# An antibody Fv against Aeromonas preprotein translocase G

The target is preprotein translocase G from Aeromonas, or possibly one domain of it. Its site is largely helical, with aliphatic side chains lying beside a group of polar ones.

Target sequence: MTITEQCIALAHHFRLGLHVESALLLPSVVEQALQALPPEQHRDAVTIVSALLACQERHDWLGLADWLAVEFATLLATLNNCSE

Starting Fv: VH: EVQLLESGGGLVQPGGSLRLSCAASGFTFSSYAMSWVRQAPGKGLEWVSSISDDGSYTYYADSVKGRFTISRDNSKNTLYLQMNSLRAEDTAVYYCARDSSYDYGYNYAMDVWGQGTTVTVSS VL: QAVLTQPASLSASPGASASLTCTLRSGYDVIILTIYWYQQKPGSPPQYLLRYGVFTPKQQGSGVPSRFSGSKDASANAGILLISGLQSEDEADYYCMISHNGTAVFGGGTKLTVL

Co-folded model of the target and the binder:
Amino acid sequence: MTITEQCIALAHHFRLGLHVESALLLPSVVEQALQALPPEQHRDAVTIVSALLACQERHDWLGLADWLAVEFATLLATLNNCSE
Amino acid sequence: EVQLLESGGGLVQPGGSLRLSCAASGFTFSSYAMSWVRQAPGKGLEWVSSISDDGSYTYYADSVKGRFTISRDNSKNTLYLQMNSLRAEDTAVYYCARDSSYDYGYNYAMDVWGQGTTVTVSS
Amino acid sequence: QAVLTQPASLSASPGASASLTCTLRSGYDVIILTIYWYQQKPGSPPQYLLRYGVFTPKQQGSGVPSRFSGSKDASANAGILLISGLQSEDEADYYCMISHNGTAVFGGGTKLTVL
Repeated sequence: MTITEQCIALAHHFRLGLHVESALLLPSVVEQALQALPPEQHRDAVTIVSALLACQERHDWLGLADWLAVEFATLLATLNNCSE
Repeated sequence: EVQLLESGGGLVQPGGSLRLSCAASGFTFSSYAMSWVRQAPGKGLEWVSSISDDGSYTYYADSVKGRFTISRDNSKNTLYLQMNSLRAEDTAVYYCARDSSYDYGYNYAMDVWGQGTTVTVSS
Repeated sequence: QAVLTQPASLSASPGASASLTCTLRSGYDVIILTIYWYQQKPGSPPQYLLRYGVFTPKQQGSGVPSRFSGSKDASANAGILLISGLQSEDEADYYCMISHNGTAVFGGGTKLTVL
């Protein structure tokens, strides 16, 4: 399963209300994906990660799922299309 | 007990070749990416090369591209580094390290290291 | 410019604290990077100490004392290894590392002396 697919699957688990299990997986899935980003993508990634952290802090699990499945997955898909 | 054991180091002339091996035990070798890291005498750590868990992706430091080839044999739990066109600046202790796993629970980089094998490139 | 910059040496007294910095080059952002820390004693291979990630602030290596901790200083764009209650056995070289797209980059290392 690609890291993009892992992000989308994790978002689905958050939407199903599996918050404790999903929160335990969030660091490894997101941090692994972040290691693939070239420096020119770091600014966009900071915005997305900051939003994910804010959602987690206020327990906005649906907002967190949206950021994972839409914004972060879109950023990761761009890397696949640009190769390297 | 998780262990990595390097071998194959030695004294070699500039332009020569050497093949390093790293025998792995105590873990599922085929589930982990593996790395070679070197340390020149009195110097810091320098990443050399990494290979994915199934061997399908390889990565090299610019200083070794075209001269070194990383490979693995998952049936023998062994990591290799073929070093060609050796230069004096390749003189170092070469460490084998267990890199990242595809396991969701933990995403360690280089959490287990071998004892190292010494390569000396000298006329 | 090096991707990761560490001071070459640092001295501190037994029982005190040492704060070891690992500064990222402009263009990298410490907020989204996981910083890995390694200890190396003379004549020994490096040993994994801990990582300080994005969502889980730290992850201690097996058998690593709790007096070792990690943090980030976003304003300095740096990872930080804090060693509290310094012991003589903490005298060693300390390396930071980031992993990036299948590659890895080490800092130059800091020699910690406990006087």

Every structure here is computed, and every gain, loss or lack of change is likewise an estimate, not a measurement. Binder residues carry H: or L: for the heavy or light chain, and target residues have no prefix. Numbering is sequential along each chain, not by an antibody scheme.

The light chain makes most of the starting interface. CDR-L1 lies against H42 and its nonpolar neighbours, while L:F55 of CDR-L2 rests on L26, P27, V30, L52 and L53. Framework residue L:R51 forms a salt bridge with E31, and L:Y36 and the L:N101 backbone hydrogen-bond to Q35. From CDR-H3, H:Y104 reaches L25 and V29.

## The loops around E31, Q35 and H42

The first mutant combines H:N107D in CDR-H3 with L:V54Y in CDR-L2. H:N107 lies against Q32, and L:V54 touches E31 and hydrogen-bonds to it through its backbone. With these substitutions, the modelled binder appears to bind the target less tightly, so the starting design remains the running best. No reliable pose emerges. A new negative charge near E31 or an oversized ring could be responsible.

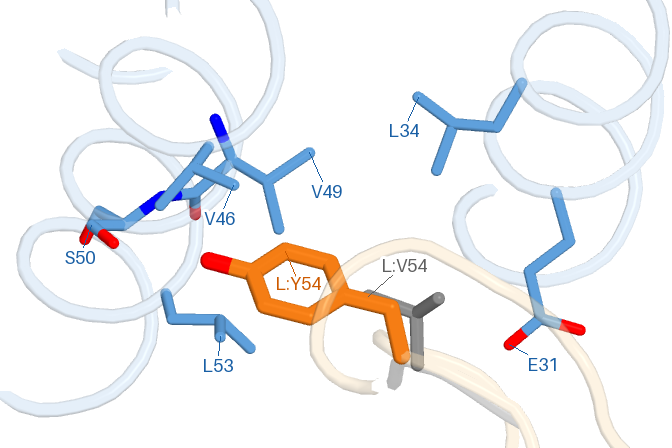
L:V54Y laid onto the earlier pose near E31, L34 and V49, with the old side chain gray, the new one orange and target residues blue. The close-ups each come from a single predicted structure, whose polar contacts are dashed; some don't hold up in repeat predictions, and the text doesn't count them.

Next come L:I32P in CDR-L1 and L:H100Y in CDR-L3. L:I32 sits among L34, H42, A45, V46 and V49, while L:H100 only grazes Q35 and L37 to P39. Following these substitutions, the complex shows impaired predicted binding, and neither is kept. Its geometry is uncertain, but proline removes a backbone NH and may distort the loop at this mostly nonpolar patch.

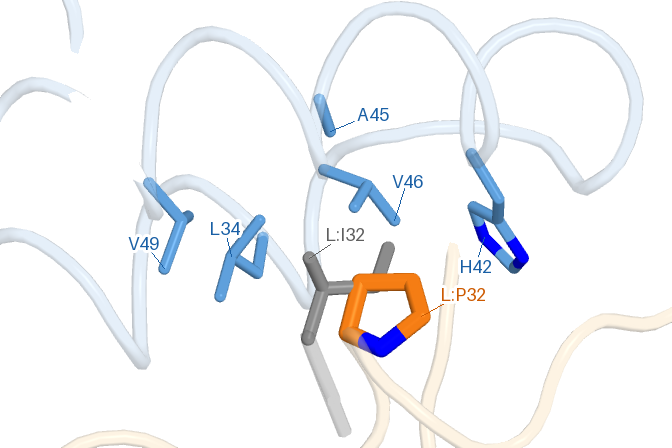
L:I32P with target residues L34, H42, A45, V46 and V49.

L:G27E and L:G53E replace glycines in CDR-L1 and CDR-L2. L:G27 skims P39 and H42, and L:G53 skims E31. As a result of the pair, predicted affinity toward the target is reduced, and both glycines stay. The mutant cannot be placed with confidence. Repulsion between L:E53 and E31 is plausible, as is a need for glycine's backbone freedom in either loop.

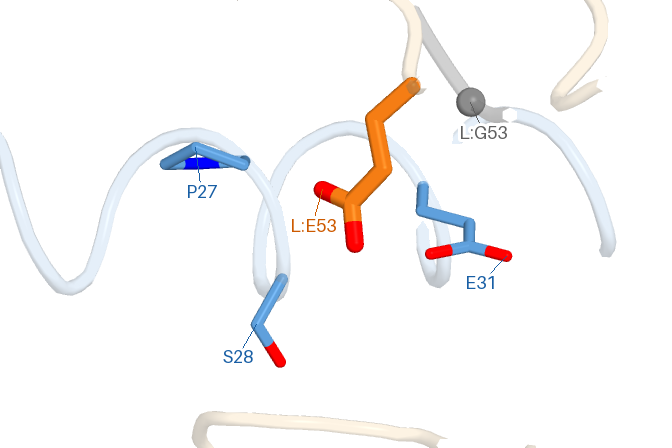
L:G53E beside target residues P27, S28 and E31.

L:T34F alone changes a CDR-L1 threonine in faint contact with E31 and Q35. Carrying it, the Fv is predicted to be a weaker binder than the running best, and threonine is retained. There is no dependable structure to inspect, though a large ring with no hydroxyl probably suits this polar spot poorly.

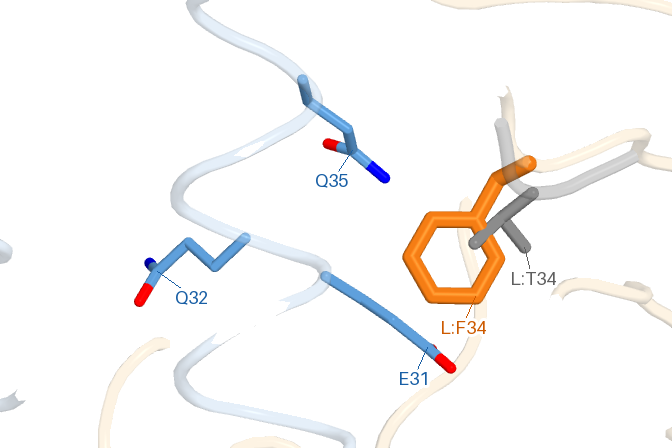
L:T34F laid onto the earlier pose, with E31, Q32 and Q35.

H:Y102I in CDR-H3 is paired with L:I32M. The tyrosine brushes M1, T2, Q6 and Q32, and the isoleucine occupies the patch around L34 and V46. With both substitutions, the binder appears to hold the target less tightly in the prediction, and the pair is dropped. The new contacts are unresolved. Methionine is hydrophobic but longer and more flexible, so shape may matter here, although losing the tyrosine could equally explain the result.

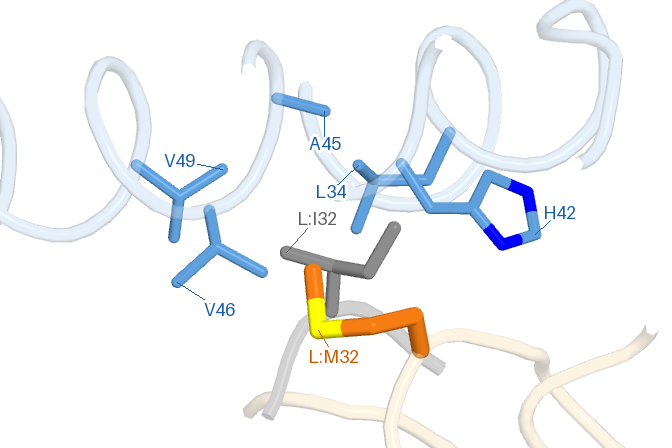
L:I32M among L34, H42, A45, V46 and V49.

## CDR-L1 along the H42 helix

L:D29I replaces an aspartate that rests against V46 and makes a backbone hydrogen bond to H42. Following this substitution, the complex shows improved computed binding, and the mutant becomes the running best. L:I29 lies along H42, R43 and V46, while H:N107 loses its packing against Q32. Isoleucine likely covers the valine and the aliphatic stem of the arginine without the cost of stripping water from a carboxylate.

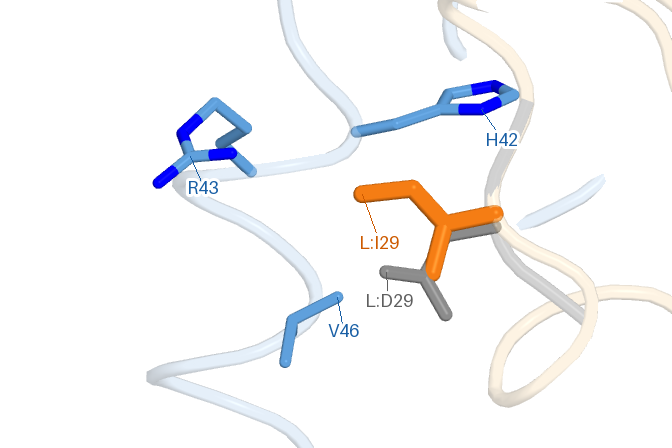
L:D29I with target residues H42, R43 and V46.

On that background, H:Y102H and L:Y28L exchange two tyrosines. H:Y102 now leans on Q32, and L:Y28 on P39 and H42. As a result of these substitutions, some predicted affinity is lost, so both tyrosines remain. No trustworthy pose explains why. Aromatic rings often stack well on proline and histidine, which leucine may fail to imitate.

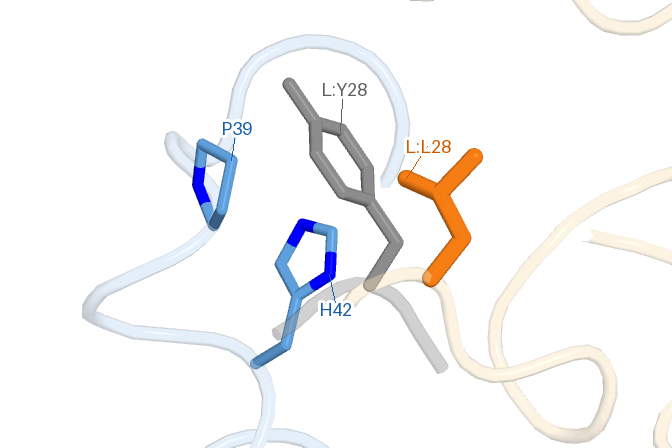
L:Y28L beside P39 and H42.

L:I32P returns, this time with L:L33Y. L:I32 fills its usual patch, and neighbouring L:L33 touches H42. Carrying the pair, the Fv is expected to be a far weaker binder than the running best, and it is set aside. Its placement is uncertain. Proline is common to this and an earlier unfavourable mutant, which casts suspicion on it, but tyrosine may also crowd H42.

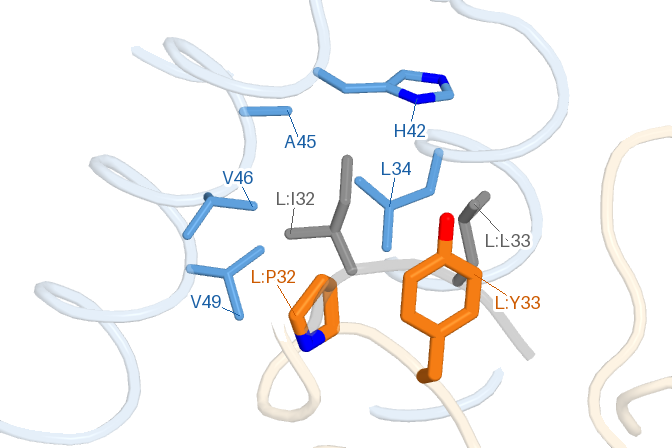
L:I32P and L:L33Y with L34, H42, A45, V46 and V49.

Another mutant joins L:I32Y to L:G53A, changing the isoleucine that faces L34 and V46 and the glycine at the fringe of E31. With these substitutions, the modelled binder appears to bind much less tightly, and the running best stands. Again no pose is convincing. Both side chains grow, and there may be too little room for one or both.

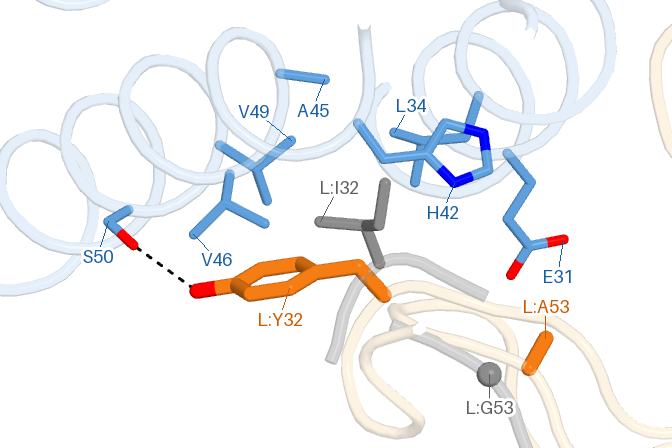
L:I32Y and L:G53A near E31, L34, H42, V46 and V49.

## The V49 surface and the CDR3 loops

L:I31W in CDR-L1 arrives with L:H100N in CDR-L3. L:I31 has no consistent target contact, whereas L:H100 now hydrogen-bonds to the L37 backbone. Following these substitutions, the complex shows improved predicted binding, and both are carried forward.

L:W31 spreads over V46, V49, S50 and L53. L:N100 only skirts Q35 and L37 to P39, and H:N107 regains its packing against Q32. Burial of more hydrophobic surface under the broad indole is an attractive explanation, but neither substitution is tested alone.

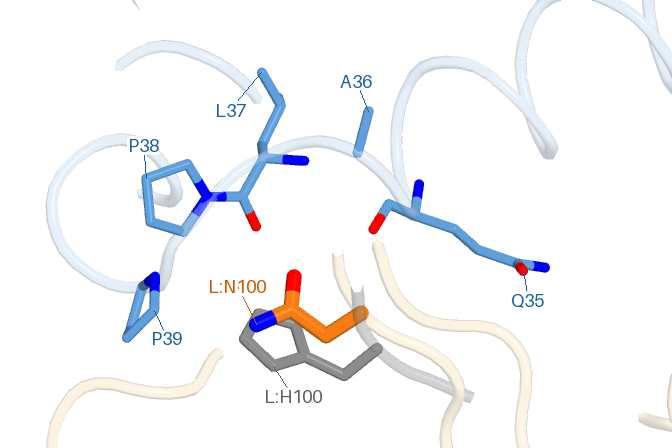
L:H100N with Q35, A36, L37, P38 and P39.

L:S99I changes a CDR-L3 serine that scarcely reaches Q35. As a result, predicted affinity toward the target is gained, and the substitution joins the running best. L:I99 now sits against Q35. The larger side chain probably fills a gap beside the glutamine, whose methylene groups offer nonpolar contact despite its polar tip.

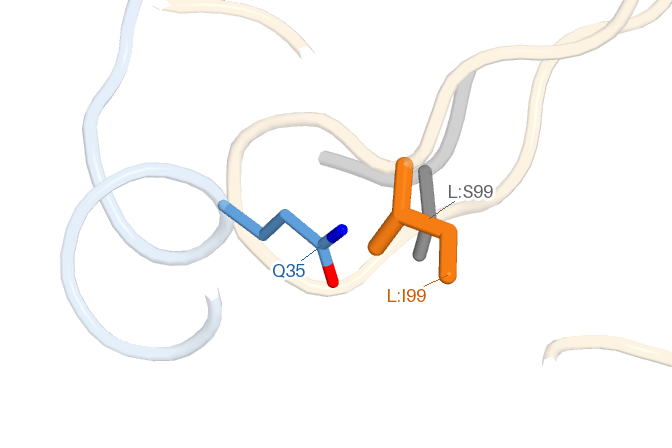
L:S99I beside target residue Q35.

H:Y104P alters a CDR-H3 tyrosine that by now has no stable contact with the target. Carrying it, the modelled Fv is probably much the same a binder as the running best, and the substitution is not adopted. H:P104 just brushes L25. This suggests that the ring contributes little at this stage and that the loop tolerates proline here.

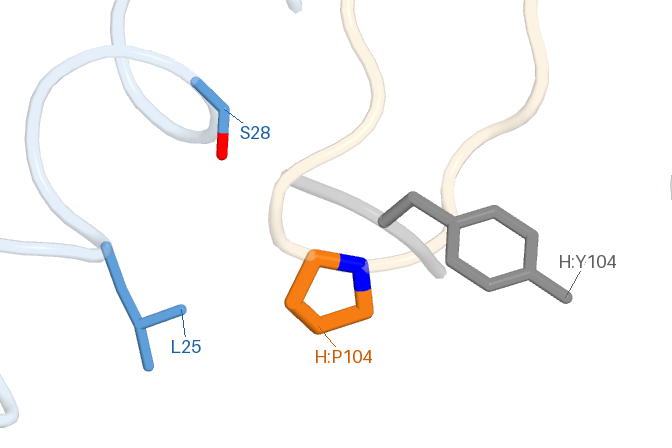
H:Y104P near L25 and S28, with the old binder laid onto the new pose.

## Side-chain fit around H42 and V46

L:Y28I and L:I29M change adjacent CDR-L1 residues. L:Y28 covers P39 and H42, while L:I29 contacts H42, R43 and V46 and makes a backbone hydrogen bond to H42. With this pair, the binder is predicted to bind far less tightly, and neither substitution is kept.

L:I28 retains P39 but loses H42. L:M29 keeps the hydrogen bond and its contacts with H42 and V46, but loses R43, and L:I32 comes away from V49. The tyrosine ring and the branched isoleucine may together help seat the loop along the helix.

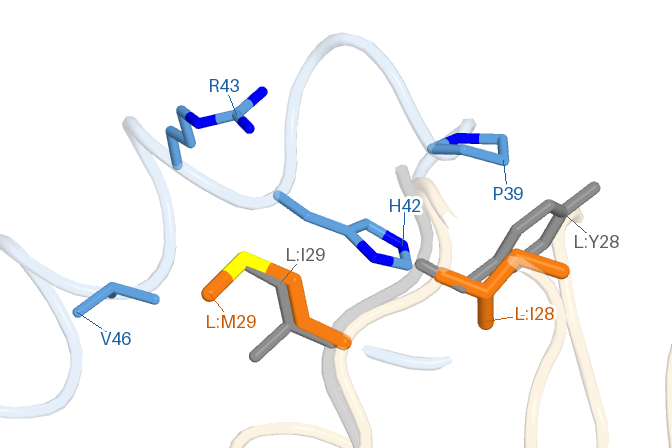
L:Y28I and L:I29M with P39, H42, R43 and V46.

L:I32L is combined with L:L33N. In the running best, L:I32 touches L34, H42, V46 and V49, and L:L33 rests on H42. Following these substitutions, the complex shows severely impaired computed binding, and the mutant is discarded.

L:L32 keeps those contacts and adds A45, and L:N101 gains a backbone hydrogen bond with L37. However, L:N33 hardly reaches H42, L:Y28 no longer lies against it, and L:I29 loses its hydrogen bond to it. A looser enclosure of H42 seems to outweigh the additions, though the blame cannot be assigned to either substitution alone.

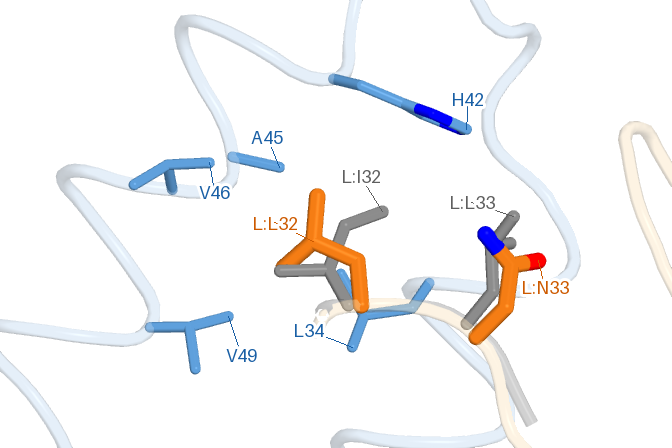
L:I32L and L:L33N among L34, H42, A45, V46 and V49.

L:I32V is paired with L:G102S in CDR-L3. L:I32 again starts against L34, H42, V46 and V49, and L:G102 shares a backbone-to-backbone hydrogen bond with Q35. As a result of the pair, predicted affinity is gained, and this mutant becomes the running best.

L:V32 trades V49 for A45, L:S102 preserves the bond to Q35, and L:N101 gains a backbone bond with L37. Valine keeps isoleucine's β-branching in a smaller volume, which may suit the patch, while serine may steady CDR-L3. Their contributions are not separated.

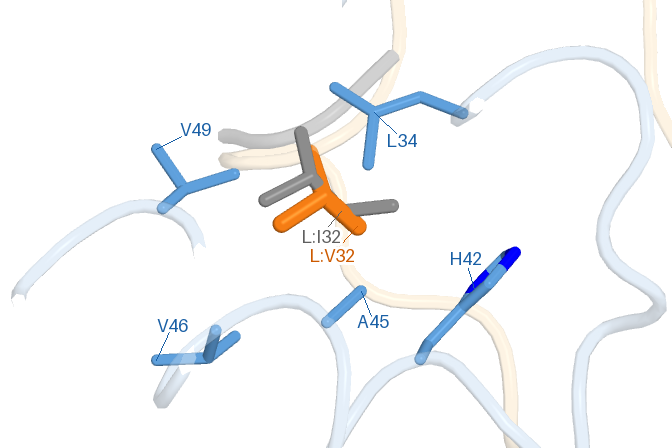
L:I32V with L34, H42, A45, V46 and V49.

## The interface as a whole

The best design overall carries L:D29I, L:I31W, L:I32V, L:S99I, L:H100N and L:G102S, with the heavy chain unchanged. It is predicted to bind far better than the start, and its interface is modelled with confidence.

Final Fv: VH: EVQLLESGGGLVQPGGSLRLSCAASGFTFSSYAMSWVRQAPGKGLEWVSSISDDGSYTYYADSVKGRFTISRDNSKNTLYLQMNSLRAEDTAVYYCARDSSYDYGYNYAMDVWGQGTTVTVSS VL: QAVLTQPASLSASPGASASLTCTLRSGYIVWVLTIYWYQQKPGSPPQYLLRYGVFTPKQQGSGVPSRFSGSKDASANAGILLISGLQSEDEADYYCMIINNSTAVFGGGTKLTVL

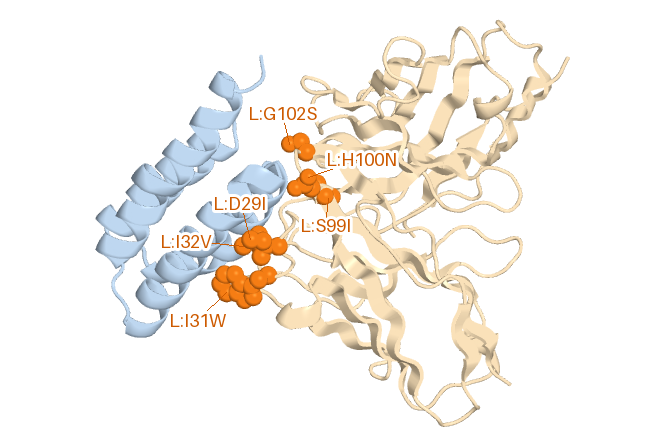
The whole final complex, with the target pale blue, the binder pale orange and side chains that differ from the start as orange spheres.

The predictions favor close hydrophobic cover of the helix from H42 to L53. That means tyrosine at L:28, isoleucine at L:29 and leucine at L:33 around H42, a compact β-branched residue at L:32, and the aromatic L:W31 and L:F55 over V49 and L53.

On the polar side, the favored design meets E31 with L:R51, L:T34 and the L:V54 backbone. Q35 takes packing from L:I99 and hydrogen bonds from L:Y36 and the CDR-L3 backbone. L:N100 hydrogen-bonds to H42, and H:Y102 and H:N107 to Q32.

The predictions argue against phenylalanine at L:34. More tentatively, because the evidence comes from paired substitutions, they also disfavor added acid or bulk near E31, proline or longer side chains at L:32, and changes that uncover H42.